Nanobody design against a Comamonadaceae acyl-CoA-binding protein

The site on this acyl-CoA-binding protein posed a mixed chemical problem. Leucine, alanine and tyrosine side chains from its helices lay among lysines and beside a loop rich in polar and charged residues. A binder had to cover the nonpolar surface without stranding those charges away from water or a partner.

Target sequence: MSDLNTAFEAAKEAALNMSERPDNQTLLKLYGLYKQGAHGDNNEPKPGFTDFVASAKWNAWNQCKGMAQDDAKQQYIDMIQELL

Starting nanobody: QVQLQESGGGLVQAGGSLTLSCAVSGLSVLTDELGWFRQAPGKEREFVAAIDIYSGSTYYTDSVKGRFTISRDNAKNTVFLQMNSLKPEDTAVYYCAAAPFLYYDNPYDPNDYHYWGQGTQVTVSS

The two are predicted to dock like this:
Amino acid sequence: MSDLNTAFEAAKEAALNMSERPDNQTLLKLYGLYKQGAHGDNNEPKPGFTDFVASAKWNAWNQCKGMAQDDAKQQYIDMIQELL
Amino acid sequence: QVQLQESGGGLVQAGGSLTLSCAVSGLSVLTDELGWFRQAPGKEREFVAAIDIYSGSTYYTDSVKGRFTISRDNAKNTVFLQMNSLKPEDTAVYYCAAAPFLYYDNPYDPNDYHYWGQGTQVTVSS
Repeated sequence: MSDLNTAFEAAKEAALNMSERPDNQTLLKLYGLYKQGAHGDNNEPKPGFTDFVASAKWNAWNQCKGMAQDDAKQQYIDMIQELL
Repeated sequence: QVQLQESGGGLVQAGGSLTLSCAVSGLSVLTDELGWFRQAPGKEREFVAAIDIYSGSTYYTDSVKGRFTISRDNAKNTVFLQMNSLKPEDTAVYYCAAAPFLYYDNPYDPNDYHYWGQGTQVTVSS
């Protein structure tokens, strides 16, 4: 188990205790980085157009396509730490 | 901490109606999805309905579409499930649940929900 993966899981837990909600743009970026770090490139079919939240999440993950998982984990960790 | 408390369950005859309420307190600022699940004796917990509290998007399992309506009162931090045209197969313990924005992908999957209420019994007699 790498120190990066331990820090990534810790950041996941820390996010649940955030005292202030980030704006929607920041939340979607965090979601995309989380998904890219945890799963890699988005290969899921695009959700139906009328599912606005699912579409926004899909797009945020898709914008991370090509980023290495470890880079995404590090960016997620850094971003969570700034928001705490 | 997040607390979810269901109410409004009870005994009702088939064809009748009930309104379930879920009082929500201590929501994490990242919790967006509120949902209702149910579990009948000897069965797995199953999705009923969900609402995203920021977008207003709603989701329903097929067996309740047209009969159940999920809604939310922002001012009172309360989620409602209006259940009409009740059937004996709707008999179950109904649970209110909440999921954080960042970590749920599927409003239908109970494993994506992090916070759960104690449940309220709904019994539909024939």

All structures were models, and every gain or loss in binding was calculated rather than measured. Residues are numbered sequentially along each chain, not by an antibody scheme. Mutations were always in the binder, and each step was made on and compared with the best design so far, the incumbent.

Step 1. L102F/H114M altered CDR3, where L102 had rested against target L27, L30 and Y31, and H114 had grazed target L16. The pair came out behind in the prediction. F102 kept the leucine's partners and added target A15, M114 settled against target L16, and binder S28 and F101 gained contact with target L16 and Y31, respectively. These additions did not explain the loss, but they showed that more contact need not mean a better design.

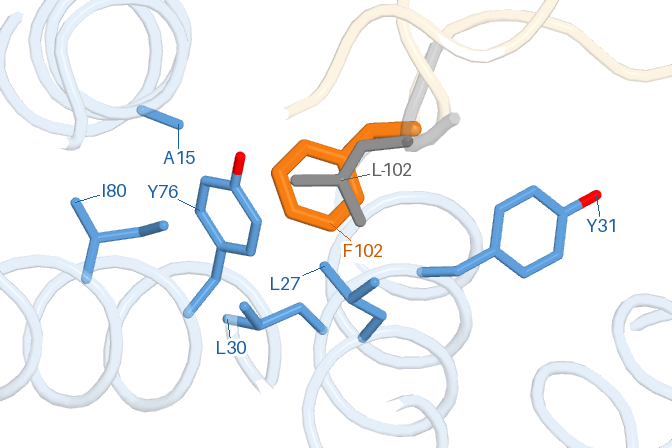
L102F among target A15, L27, L30 and Y31, with the old side chain in gray, the new one in orange and target residues in blue. Dashes in these pictures mark polar contacts in a single prediction; some don't hold up in repeat predictions, and the text doesn't count them.

Step 2. L30G/Y54I replaced a CDR1 leucine that had covered target A15 and M18, and a CDR2 tyrosine that had lain against target R21. Predicted binding was weaker. G30 only brushed target R21, I54 hardly reached target R21 and N24, and binder V29 lost touch with target S19. Removing the leucine side chain probably uncovered a nonpolar patch, although the shorter residue at 54 may have shared the cost.

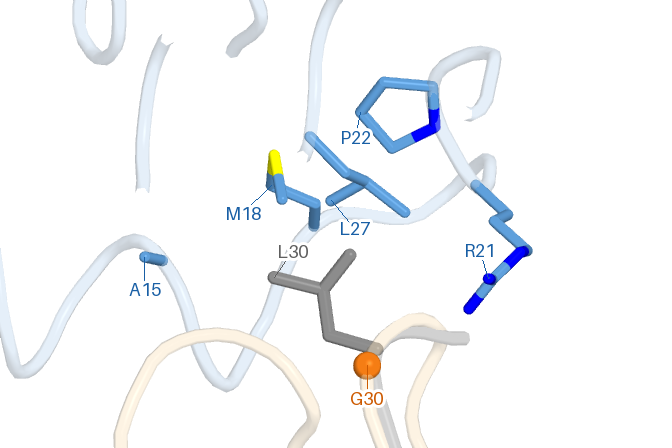
L30G near target A15, M18 and R21.

Step 3. F101L/Y103W changed the aromatic center of CDR3. F101 had contacted target L27, L28 and K57, with a backbone hydrogen bond to that lysine. Y103 had sat among target K12, L16 and Y34, hydrogen bonding to target Y76 and the K12 backbone. The variant ranked far lower, and its position on the target could not be modelled reliably. Tryptophan is bulkier than tyrosine and lacks its hydroxyl, while leucine offers less surface than phenylalanine, so either mutation could have spoiled the fit.

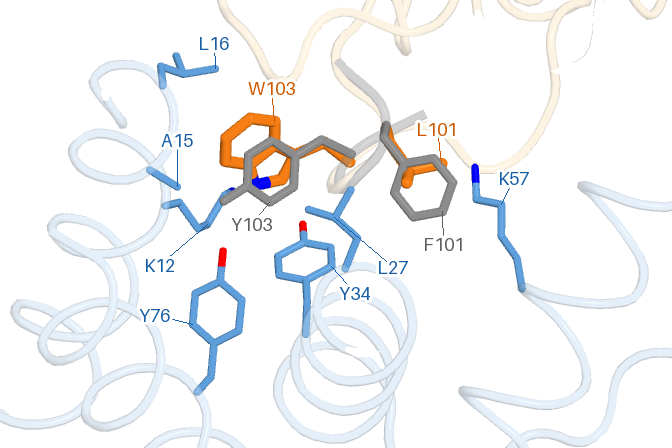
F101L/Y103W with target K12, L16, L27, Y34, K57 and Y76.

Step 4. S28Y/Y103Q removed the same CDR3 tyrosine along with a CDR1 serine that had hydrogen bonded to the backbone of target L16. The result was computed to be strongly unfavorable, with no trustworthy binding geometry. Glutamine can form hydrogen bonds but cannot reproduce a ring's broad contact with target K12, L16 and Y34. A large tyrosine at 28 may also have been hard to accommodate.

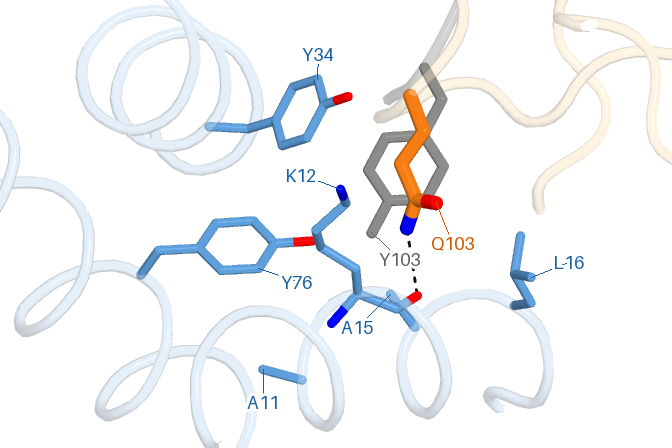
Y103Q beside target K12, L16, Y34 and Y76.

Step 5. S28I/Y54T exchanged the serine bonded to the target L16 backbone and the tyrosine alongside target R21. Predicted binding was much weaker, and the arrangement of the complex was uncertain. Isoleucine has no side-chain hydrogen-bonding group, and threonine may have been too short to cover the arginine, but the two effects could not be separated.

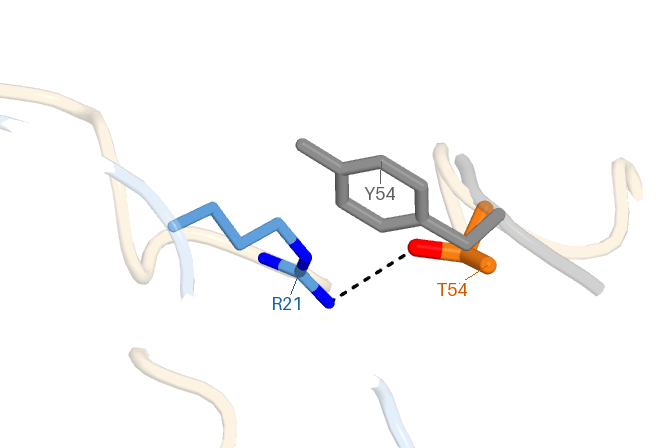
Y54T next to target R21.

Step 6. D105S replaced a CDR3 aspartate that had hydrogen bonded to target Y31 and lain against target K35 in a salt bridge. This single mutation ranked lower. S105 preserved the bond to the tyrosine but lost the lysine, suggesting that the charge pair contributed something a neutral hydrogen bond could not supply.

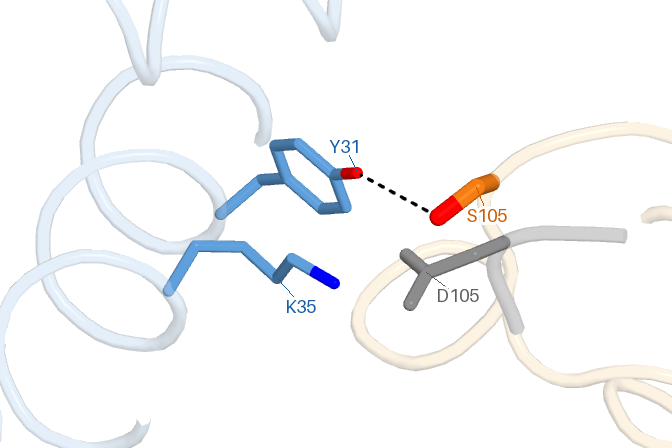
D105S with target Y31 and K35.

Step 7. Y104D changed a CDR3 residue whose contact was a backbone hydrogen bond to target K57. It was computed to be unfavorable. That bond survived, and binder S28 gained contact with target L16, so the contacts left the loss unexplained. The aspartate formed no salt bridge with the nearby lysine, and the ring may have helped to shape the loop.

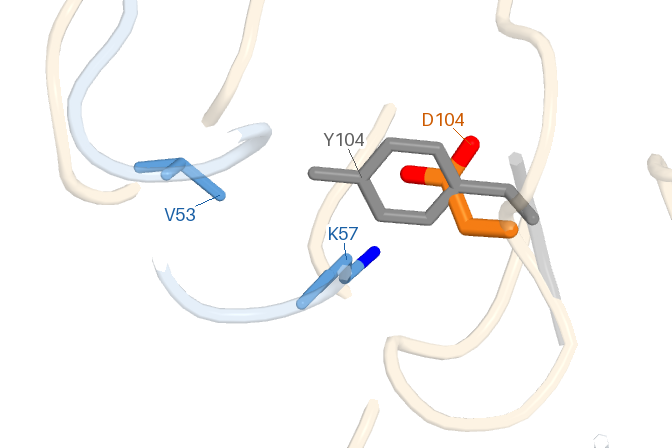
Y104D near target V53 and K57.

Step 8. L30F/D105N altered both the leucine over target A15 and M18 and the aspartate paired with target Y31 and K35. The design came out far behind in the prediction and could not be placed with confidence. Asparagine kept the aspartate's shape but removed its charge, as serine had in step 6, and a rigid ring at 30 may have crowded the target loop.

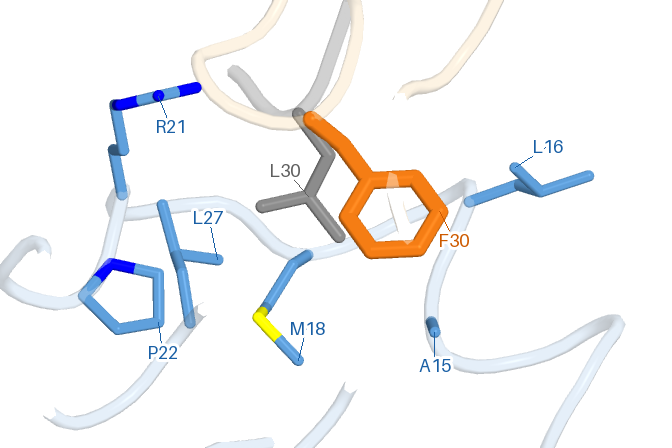
L30F near target A15, M18 and R21, with the variant laid onto the earlier design's pose.

Step 9. L30W/Y103W put tryptophan in place of the leucine on target A15 and M18 and the tyrosine bonded to target K12 and Y76. Predicted binding was again much weaker, and no dependable complex emerged. Both positions may have had little room for a double ring, though neither tryptophan was tested alone.

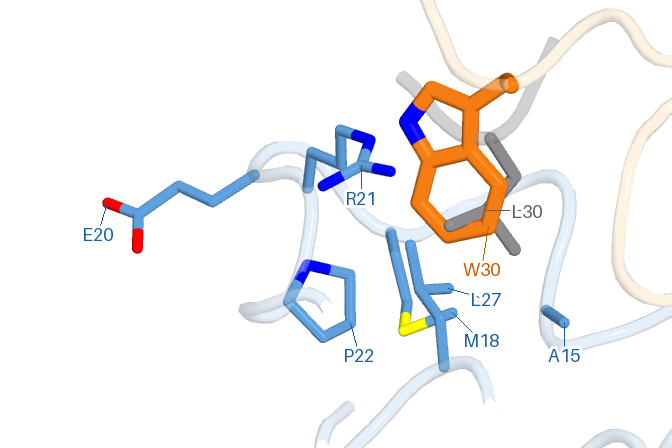
L30W beside target A15, M18, R21 and P22.

Step 10. V29F enlarged a CDR1 valine that had nestled along target M18, S19, E20 and R21, with a backbone hydrogen bond to the arginine. On its own, this mutation ranked far lower and left the binding mode unresolved. The valine probably fitted closely against the loop, where a phenyl ring could have forced the two backbones apart.

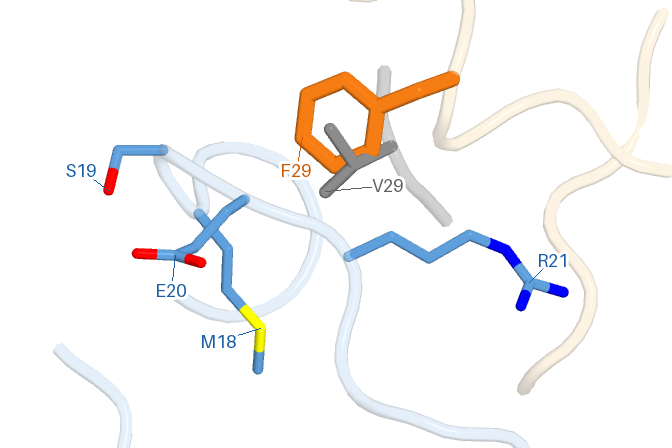
V29F along target M18, S19, E20 and R21.

Step 11. L30F/F101V added bulk at the contact with target A15 and M18 and removed it at the contact with target L27, L28 and K57. The combination was computed to be highly unfavorable, and the modelled placement was unreliable. Valine likely could not span the surface that F101 had covered, while the ring at 30 may have been an obstacle in its own right.

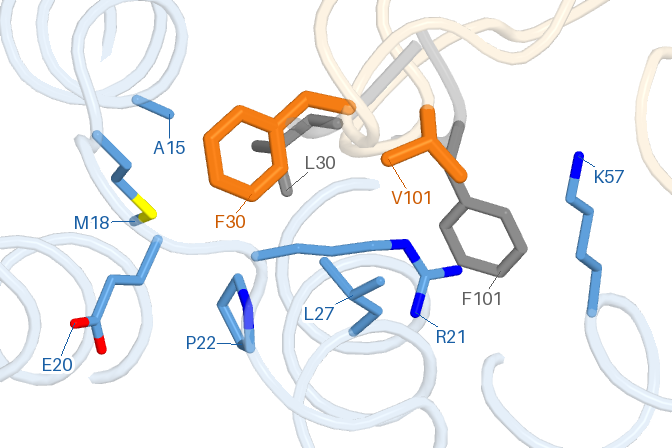
L30F/F101V with target A15, M18, L27 and K57.

Step 12. N106T/H114R changed two CDR3 residues, of which N106 had made no lasting target contact and H114 had only skimmed target L16. The variant came out ahead in the prediction and became the incumbent. Neither new residue held a consistent contact in this model, so the interface offered no clear explanation. An effect on loop shape or overall charge was possible.

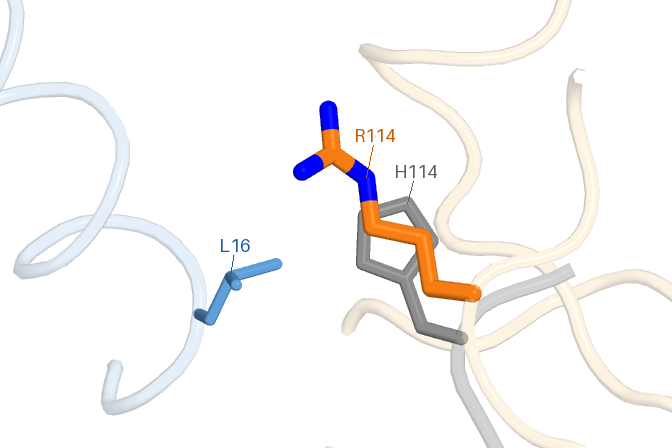
H114R near target L16.

Step 13. Y54L/D105M, made with T106 and R114 in place, replaced the tyrosine against target R21 and the aspartate bonded to target Y31 and K35. It ranked far lower, without a credible docked arrangement. Methionine could supply neither the charge nor the strong hydrogen-bond acceptor of aspartate, a plausible cause, although the leucine may also have contributed.

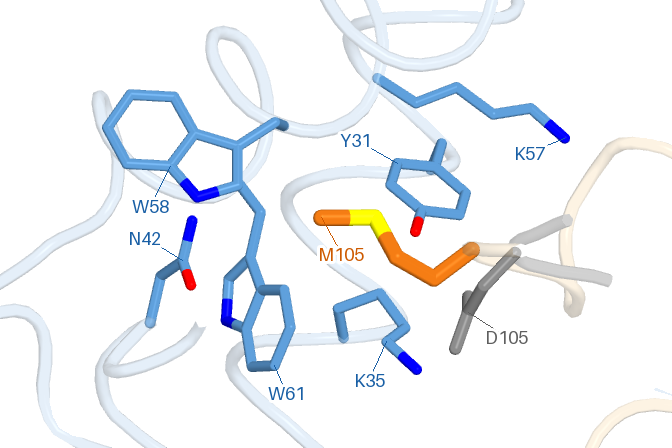
D105M with target Y31, K35 and K57.

Step 14. S28N replaced the CDR1 serine, which in the incumbent made only glancing contact with target L16. Predicted binding was stronger, and the mutation was carried forward. N28 touched that leucine just as lightly, and binder V29 lost its contact with target S19. The contacts did not account for the gain, though a small polar residue may have suited the loop's conformation.

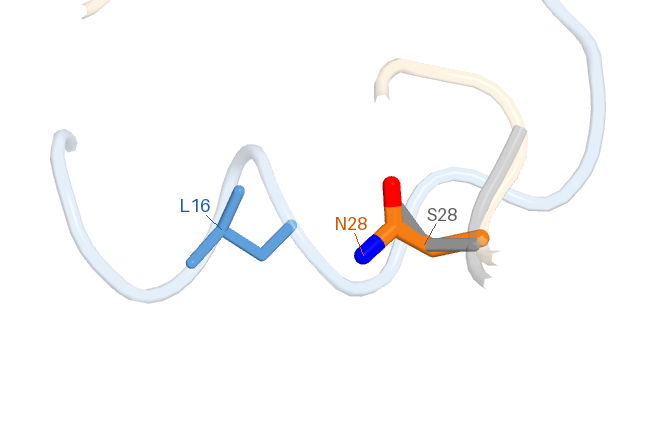
S28N beside target L16.

Step 15. D52N/Y54R changed CDR2, where D52 had no persistent target partner and Y54 had leaned on target R21. The pair was computed to be favorable and joined the incumbent. N52 remained out of steady contact, while R54 lay against target R21 despite their like charges. Arginine's flat guanidinium group can stack much as a ring does, which isoleucine, threonine and leucine cannot. That might have preserved the contact, but the gain could equally have come from neutralizing D52.

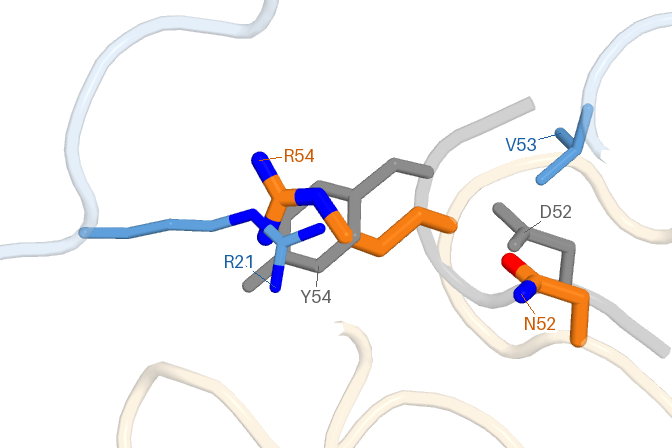
D52N/Y54R with target R21 and V53.

Step 16. P100L/D112S replaced a CDR3 proline that had pressed against target L16 and an aspartate with no regular target contact. The variant came out well behind in the prediction. L100 scarcely reached target L16, S112 found no steady partner, and binder Y103 and R114 both lost their contact with that same leucine. Proline's rigidity may have held CDR3 around it, although D112 could also have supported the loop.

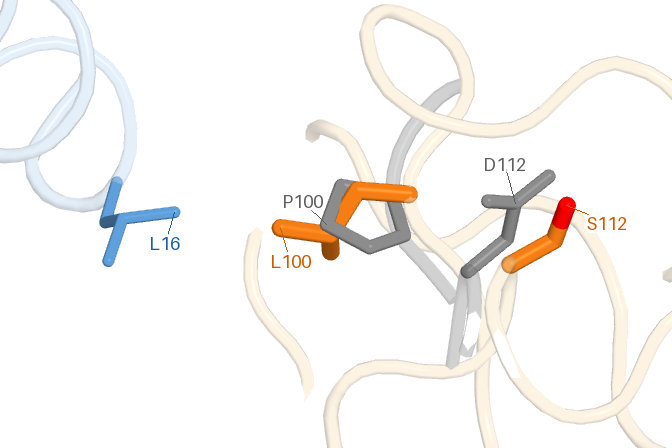
P100L/D112S near target L16.

The best design was the incumbent from step 15, carrying S28N/D52N/Y54R/N106T/H114R.

Final nanobody: QVQLQESGGGLVQAGGSLTLSCAVSGLNVLTDELGWFRQAPGKEREFVAAINIRSGSTYYTDSVKGRFTISRDNAKNTVFLQMNSLKPEDTAVYYCAAAPFLYYDTPYDPNDYRYWGQGTQVTVSS

It ranked far higher than the start and had a confidently predicted interface. In this model R114 lay against target L16 and formed a salt bridge with target E13, interactions not evident when the arginine was introduced.

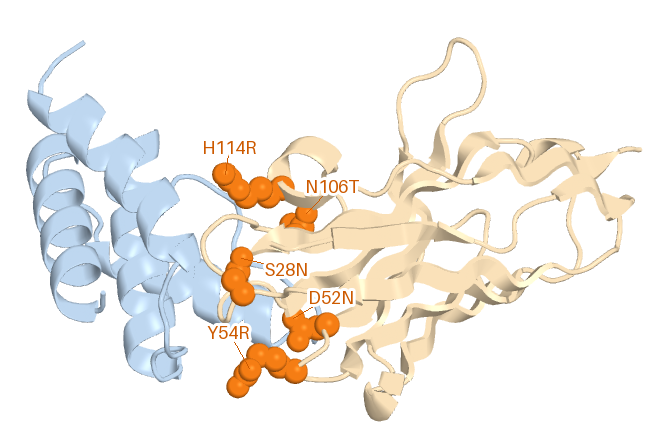
The final complex, with the target in pale blue, the binder in pale orange and side chains that differ from the start as orange spheres.

Against this target, the predictions favored a closely fitted CDR3. That meant P100 against target L16, an aromatic F101 across target L27, L28 and K57, and L102 against target L27, L30 and Y31. Y103 supplied both a ring and hydrogen bonds, to target K12 and Y76. Single mutations supported tyrosine over aspartate at 104 and a negative charge at 105, facing target K35.

In CDR1, the predictions favored a compact V29 along the target loop and an aliphatic L30 over target A15 and M18, with binder D32, which was never varied, paired with target R21. The gains came at the margins, from a polar N28 and from designs with arginine at 54 and 114, each introduced with a second mutation. The changes to avoid were added bulk at 29 and loss of the charge at 105. On the less certain evidence of paired mutations, the predictions also disfavored rings or glycine at 30, large nonpolar residues at 28, aliphatic or short residues at 54, and the replacements tried at 100 through 103.